# Mutating a minibinder against a cupin domain

The target is a cupin domain-containing protein from Actinomycetes.

Target sequence: MPYAVKQIHMTAGHQSSLQSHEYKRETNYVVAGEATVLDGLLAPEDLDAVVELDRLTTTVHRPGSGWSSAPRVLHRVVAVSDYTSIEVSTPELDDVVRWQDDTGRGNGRIDAEHAGGRV

Starting binder sequence: DRDRIRIRLDRDGLVLDAEDYDDDRDRDLDERLERFIELLRRVFRFFRDNPALDGRRVRFRVDGNRYEYLFRVDPNPYIDELILFPIRDR

Predicted structure:
């Protein structure tokens, strides 16, 4: 089965939502810039409360480095500099649950975030 | 390295032929991954330079297999994404 592929650019000082996937598995490779990645297993307590970021693992990634997120792993990318990665994933591109988001998007599943392709 | 990407338009749409002249199955996995990432960077550079392709179907040939994708741009002023969605029935 072919995988989905993205190129992601993030402006320095910005960050992704804190998110997880029910089924999607993804791997990112940094091709430019530097990012800090927070990750940790989704715990039952997270369903009833705000996720405490201090319990997540923080890792720095630079060009030539990569990281993977399994299903039900919380993760967030913070751009330390202007940052570019290539992401390869299983094809469930709308399989996103957002737990904390700087852009004001609500928590919960985003069914139409990548809408526009029916295959 | 002899990786090449050929891009052409035919009557059925836009066709991308990705060629890897050194498709060497004996290479270790890290070298194959690095070549694949470089190929993708070249493909996404092409799409970045051609934004009118948003929403178009594109075809790749990799290792003798044909794959069809839908290309999408997901613009955001701070986090932008260029996306290839796989289309099933290959």
């Amino acid at each position: 089965m072919p995988y989905a592929v993205k190129q992601i650019h993030m402006t320095a000082g910005h960050q992704s939502s804190l998110q997880s996937h029910e089924y999607k598995r993804e791997t990112n490779y940094v091709v430019a810039g530097e990012a800090t990645v927070l990750d940790g297993l989704l715990a039952p307590e997270d369903l009833d409360a705000v996720v405490e970021l201090d319990r997540l693992t923080t890792t720095v990634h630079r060009p030539g480095s990569g990281w993977s997120s399994a299903p039900r792993v919380l993760h967030r990318v913070v751009a330390v500099s202007d940052y570019t990665s290539i992401e390869v994933s299983t094809p469930e591109l709308d399989d996103v649950v957002r737990w904390q988001d700087d852009t004001g998007r609500g928590n919960g599943r985003i069914d139409a975030e990548h809408a526009g392709g029916r295959v | 390295d002899r990786d090449r990407i050929r891009i052409r338009l035919d009557r059925d749409g836009l066709v991308l032929d990705a060629e890897d002249y050194d498709d060497d199955r004996d290479r270790d996995l890290d070298e194959r991954l690095e070549r694949f990432i470089e190929l993708l960077r070249r493909v996404f550079r092409f799409f970045r330079d051609n934004p009118a392709l948003d929403g178009r179907r594109v075809r790749f040939r990799v290792d003798g297999n044909r794959y069809e994708y839908l290309f999408r741009v997901d613009p955001n002023p701070y986090i932008d994404e260029l996306i290839l969605f796989p289309i099933r029935d290959r």

All structures here are computer models, and every effect on binding is predicted from them rather than measured.

## Round 1

The Asp74Asn/Asp80Thr variant shows better predicted binding than the starting design and becomes the reference, against which the next variant is compared. On binder strand 5, Thr80 keeps the backbone hydrogen bonding to target His9. On strand 4, Asn74 gives up a marginal contact with target Glu113. Shedding negative charge near that glutamate may help, but neither mutation is tested alone.

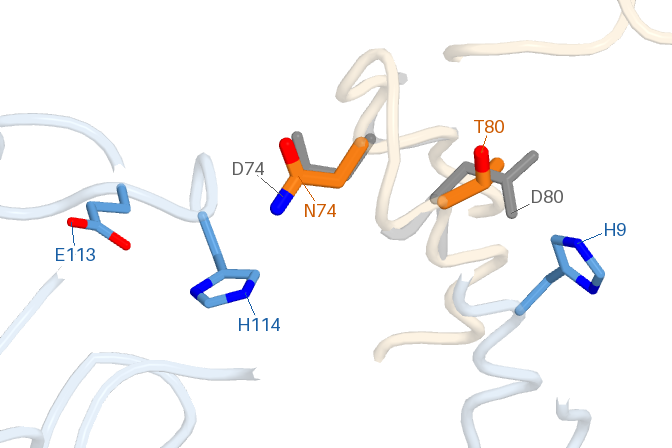
Asp74Asn/Asp80Thr near target His9, Glu113 and His114, with old side chains gray, new ones orange and target residues blue. Here and below, any dashes link polar atoms that lie close in one sampled model; the discussion ignores those that don't recur across predictions.

## Round 2

On this prediction, Phe85Ile would make binding stronger, so it joins the reference. Both side chains rest against target Leu93, and the contacts alone do not explain the gain. Isoleucine favors strands and may suit binder strand 5 better.

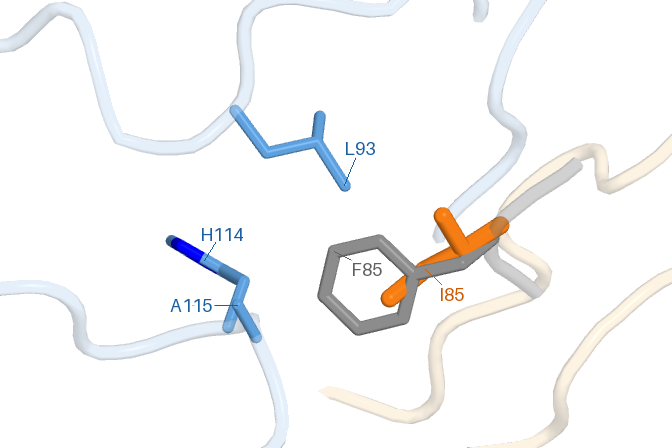
Phe85Ile beside target Leu93, His114 and Ala115.

## Round 3

In silico, the Pro75Ala/Pro86Phe variant's affinity improves over the reference, and both mutations are carried forward. The binder repositions, with Ala75 grazing target Glu113. Pro86 lay against target Pro2, Tyr3 and Ala4, whereas Phe86 concentrates on Tyr3 and pairs with its backbone. Unlike proline, phenylalanine has an amide hydrogen to donate, which plausibly extends the strand pairing, though Ala75 may also contribute.

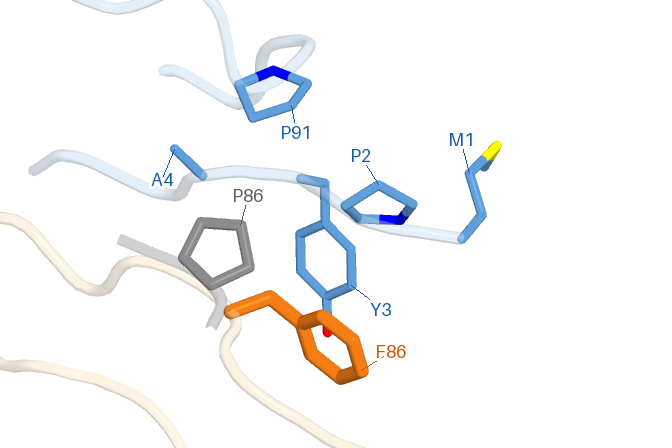
Pro86Phe beside target Met1, Pro2, Tyr3 and Ala4.

## Round 4

Variant Phe86Val behaves as a severely compromised binder in the model and is dropped. The binder shifts, yet Val86 retains both the backbone pairing and the side-chain contact with target Tyr3. This suggests that pairing is insufficient and that the larger aromatic surface matters.

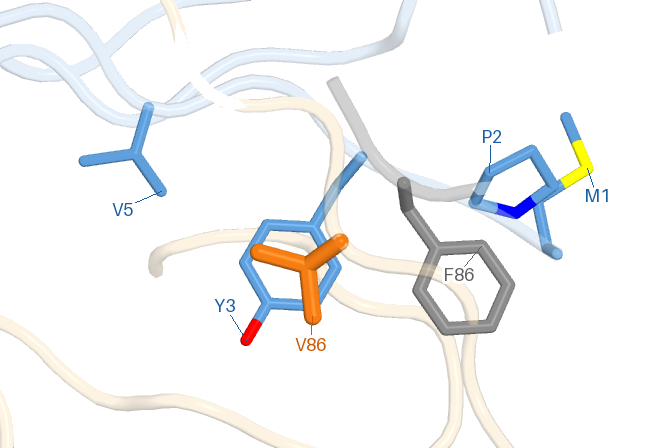
Phe86Val beside target Pro2, Tyr3 and Val5.

## Round 5

The Tyr69Gly/Tyr78Ile variant is predicted to leave this binder far less able to bind the target, so the reference stands. Glycine removes the ring and hydrogen bond that strand 4 offered target Tyr3. In the binder loop, Ile78 still meets target His14 and pairs with Thr11's backbone, but loses a second hydrogen bond to Thr11. Either loss could matter.

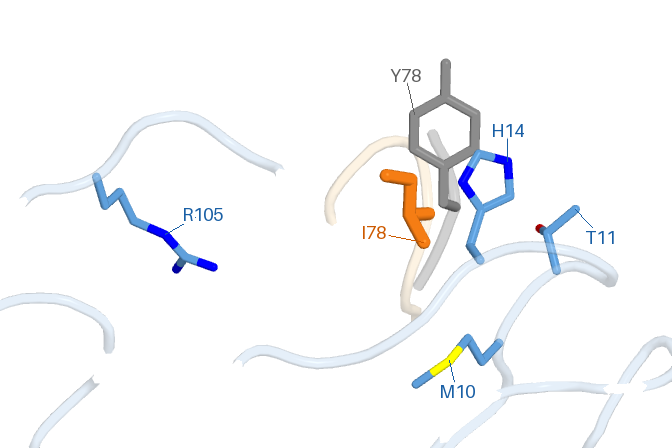
Tyr78Ile near target Met10, Thr11 and His14.

## Round 6

The Phe36Ile/Leu40Met/Arg72Gln variant shows much poorer predicted binding and is discarded. No reliable bound arrangement emerges. Of the three original residues, only Leu40, on helix 1, steadily touches the target, at Val5 and Ile86. Disturbing that hydrophobic contact or the binder's own fold could be responsible.

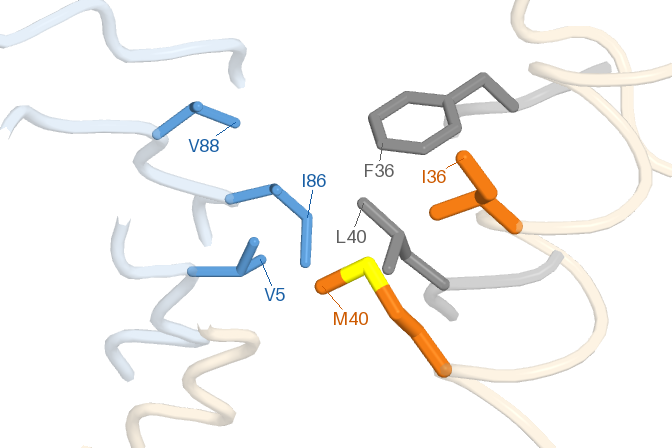
Leu40Met/Phe36Ile, overlaid on the earlier design's pose, near target Val5, Ile86 and Val88.

## Round 7

On this prediction, Glu81Ala would make binding about the same, and the reference is unchanged. Binder Glu81 forms a salt bridge with target Lys6 and lies against Lys6 and Ile8, while alanine only brushes that stretch as the binder resettles. The salt bridge appears dispensable, perhaps because water competes for both charges.

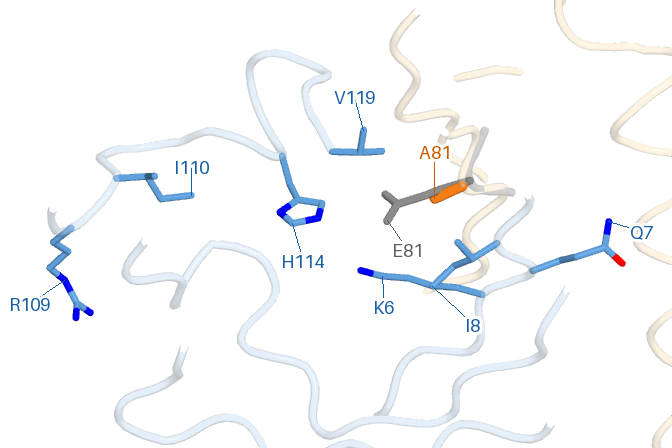
Glu81Ala near target Lys6, Gln7 and Ile8.

## Round 8

In silico, the Arg41Ile/Asn76Gln variant's affinity is on par with the reference, which stays. Ile41 covers target Val31 as arginine did, suggesting that this helix position needs only a nonpolar stretch of side chain. Gln76 remains peripheral, grazing target Arg105 and now Glu113.

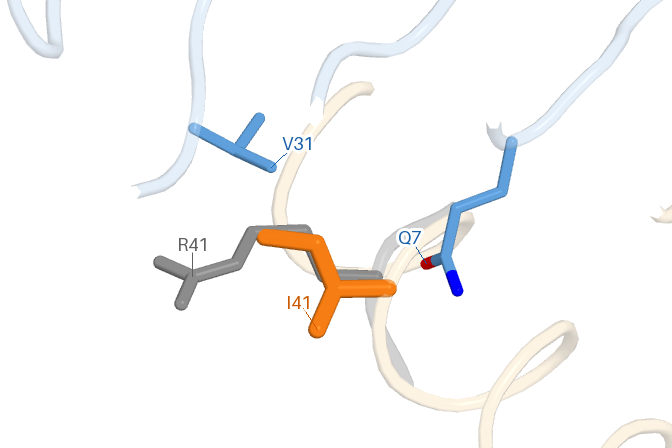
Arg41Ile beside target Gln7 and Val31.

## Round 9

Variant Arg41Trp/Ala75Tyr/Thr80His behaves as a far weaker binder in the model and is set aside. Three rings arrive at positions that lay by target Val31, Glu113 and His9, respectively. Crowding is plausible, but the complex is too uncertain to locate a clash.

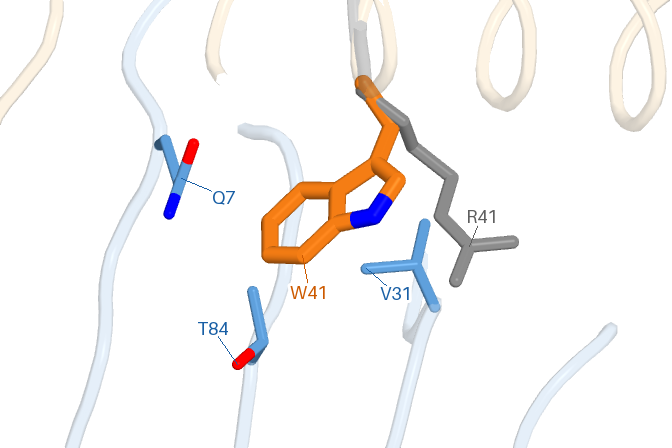
Arg41Trp near target Gln7, Val31 and Thr84.

## Round 10

The Tyr69Phe/Tyr78Arg/Ile85Tyr variant is expected to leave this binder less able to bind the target and is not kept. Phe69 still touches target Tyr3 but lacks the hydroxyl for hydrogen bonding. Arg78 stays against target His14 while losing one hydrogen bond to Thr11. Tyr85 reaches target Ala4 as well as Leu93, evidently without rescuing the combination.

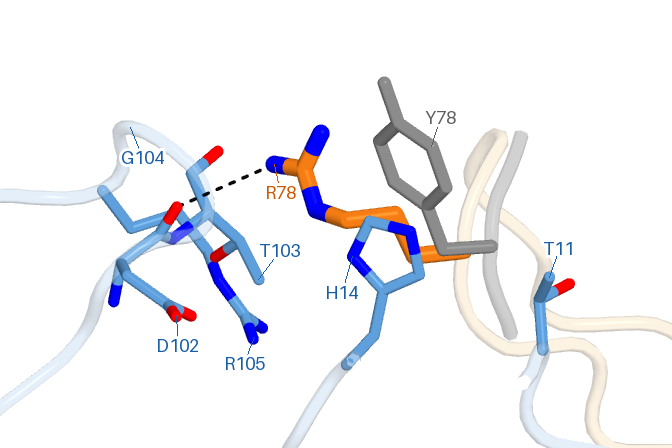
Tyr78Arg near target Thr11, His14 and Arg105.

## Round 11

The Tyr69Phe/Pro77Gln variant shows far poorer predicted binding, leaving the reference in place. The model cannot place the binder with confidence. The hydroxyl that bonded to target Tyr3 is again missing, and so is a loop proline that skimmed target Thr11. That proline may stiffen the approach to strand 5, but the effects are not separated.

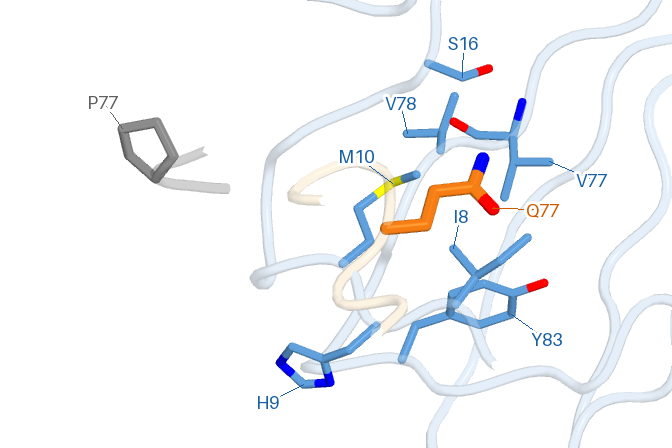
Pro77Gln, overlaid on the earlier design's pose, near target Ile8, His9 and Met10.

## Round 12

On this prediction, Phe36Gly/Ile37Leu/Leu82Met would make binding much weaker, so none is retained. Met82 preserves the backbone pairing with target Gln7, but helix 1 loses ground. Leu37 keeps target Val31 and Ile86 without reaching Tyr29, binder Arg41 leaves Val31, and binder Phe44 leaves Val5 and Lys6. Phe36 had no steady target contact, but glycine there may destabilize the helix.

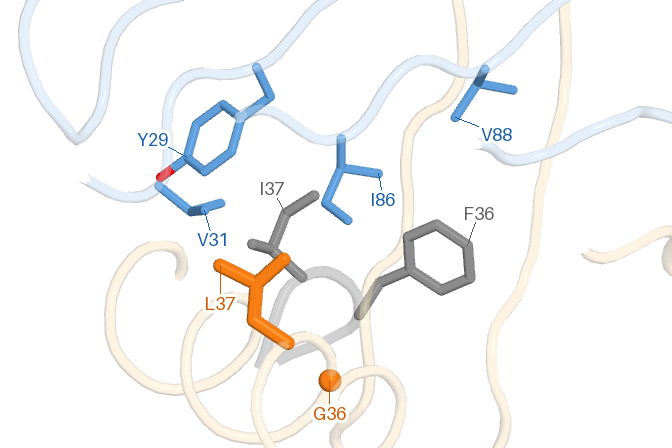
Ile37Leu/Phe36Gly near target Tyr29, Val31, Ile86 and Val88.

## Round 13

In silico, the Leu82Lys variant's affinity falls far below the reference, and it is rejected. Backbone pairing with target Gln7 survives, but the binder moves, pulling its Ile37 off target Ile86 and its Arg41 off Val31. New contacts with target Arg105 and Gln15 do not compensate. Leucine may support the helix beside strand 5 in a way that charged lysine cannot.

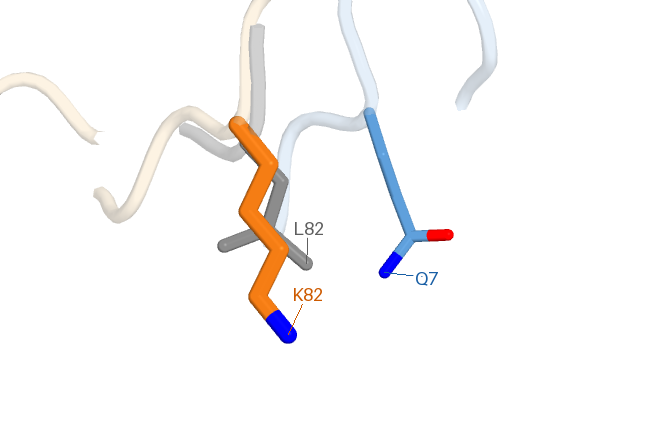
Leu82Lys beside target Gln7.

## Round 14

Variant Phe44Gln/Tyr78Gln behaves as a greatly weakened binder in the model and goes no further. No dependable complex is found. Phe44, on helix 1, spanned target Val5, Lys6, Gln7 and Ile86, while Tyr78 lay against His14. Replacing both rings with polar amides probably sacrifices too much buried surface.

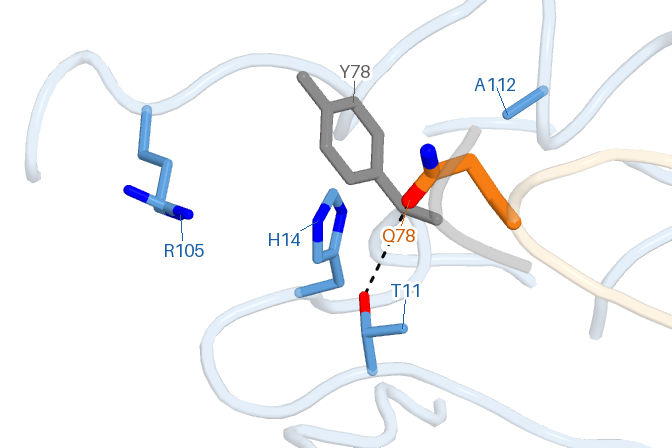
Tyr78Gln near target Thr11, His14 and Arg105.

## Round 15

The Leu40Val/Arg41Ile variant is predicted to leave this binder about as able to bind the target, so the reference holds. Val40 still meets target Val5 and Ile86, and Ile41 meets Val31. Binder Phe44 loses target Ile86, while binder Phe36 gains Val88. This hydrophobic patch seems to tolerate modest repacking.

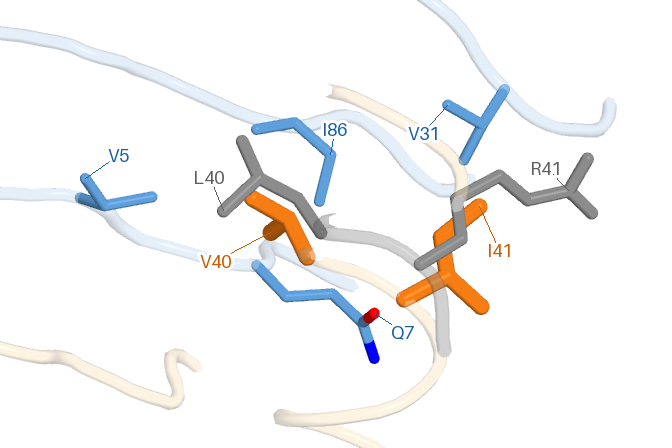
Leu40Val/Arg41Ile near target Val5, Val31 and Ile86.

## Round 16

The Phe44Tyr/Tyr78Gly/Ile83Val variant shows poorer predicted binding and is not adopted. Tyr44 keeps phenylalanine's contacts and adds a hydrogen bond to the backbone of target Val5, and Val83 still touches target Lys6. Gly78 loses target His14 and one hydrogen bond to Thr11, making it the likeliest, though unproven, cause.

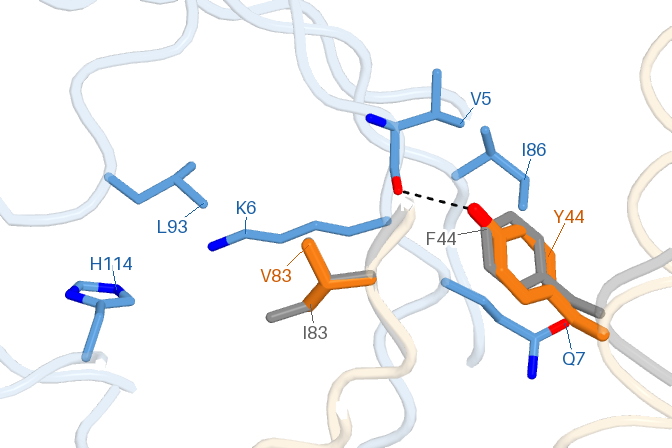
Phe44Tyr/Ile83Val near target Val5, Lys6, Gln7 and Ile86.

## Round 17

On this prediction, Asp3Ile/Leu33Phe/Asn65Arg would make binding stronger, and this variant becomes the reference. Leu33 no longer had a steady target contact, whereas Phe33 brings a ring from helix 1 against target Tyr29. As the binder adjusts, its Arg72 bonds to the backbone of target His114 and its Ile37 leaves Ile86. The aromatic contact is a plausible explanation, but Ile3 and Arg65, neither steadily touching the target, could help indirectly.

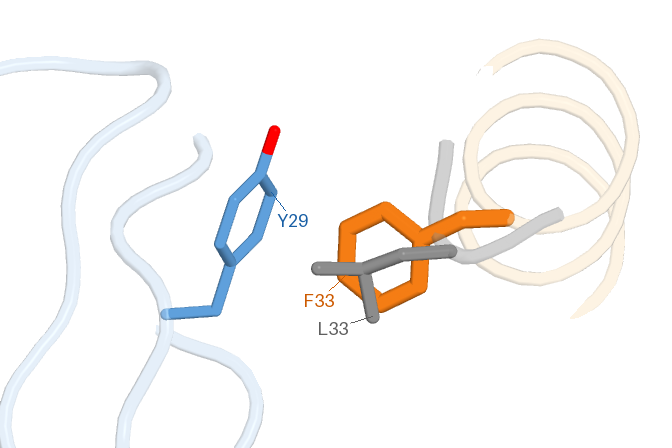
Leu33Phe beside target Tyr29.

## Round 18

In silico, the Arg72Leu/Glu81Gln/Phe86Ile variant's affinity declines relative to the reference, which is retained. Leu72 cannot make the hydrogen bond to target His114, and Gln81 trades the salt bridge with target Lys6 for a hydrogen bond. Ile86 on the binder keeps target Tyr3 and adds Pro2, but has no ring. Rounds 4 and 7 suggest that position 86 matters more than 81, while the contribution of 72 is unresolved.

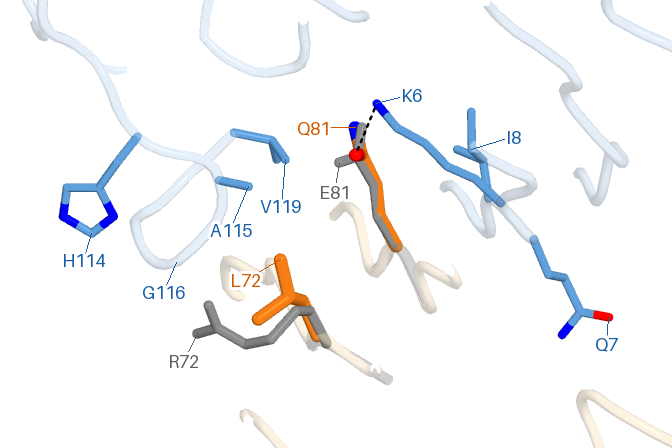
Glu81Gln/Arg72Leu near target Lys6, Ile8 and His114.

## What this target wants from a binder

The best design comes from round 17, with a confidently modelled interface and far better predicted binding than the start.

Final binder sequence: DRIRIRIRLDRDGLVLDAEDYDDDRDRDLDERFERFIELLRRVFRFFRDNPALDGRRVRFRVDGRRYEYLFRVNANPYITELILIFIRDR

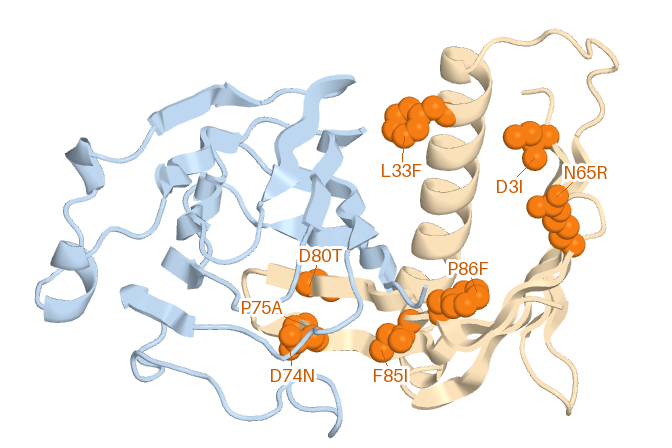
The final complex, with the target pale blue, the binder pale orange and side chains that differ from the start as orange spheres.

The predictions favor an extended binder strand whose positions 78, 80, 82, 84 and 86 pair with the backbone of target Thr11, His9, Gln7, Val5 and Tyr3. Side chains still matter: single mutations support leucine over lysine at 82, isoleucine over phenylalanine at 85, and phenylalanine over valine at 86. Position 81 can do without its charge.

Beside this strand, the favored helix presents a largely hydrophobic face. Binder Phe33 and Ile37 meet target Tyr29, while Leu40 and Phe44 cover target Val5 and Ile86. Valine at 40 and isoleucine at 41 are tolerated. Binder Tyr69 and Tyr78, against target Tyr3 and His14, seem worth keeping, as does Arg72, though all were replaced only in combinations.

The models argue against charge at 82 and a small side chain at 86. More tentatively, they disfavor glycine in the helix, a polar amide at 44, and adding several bulky rings at once.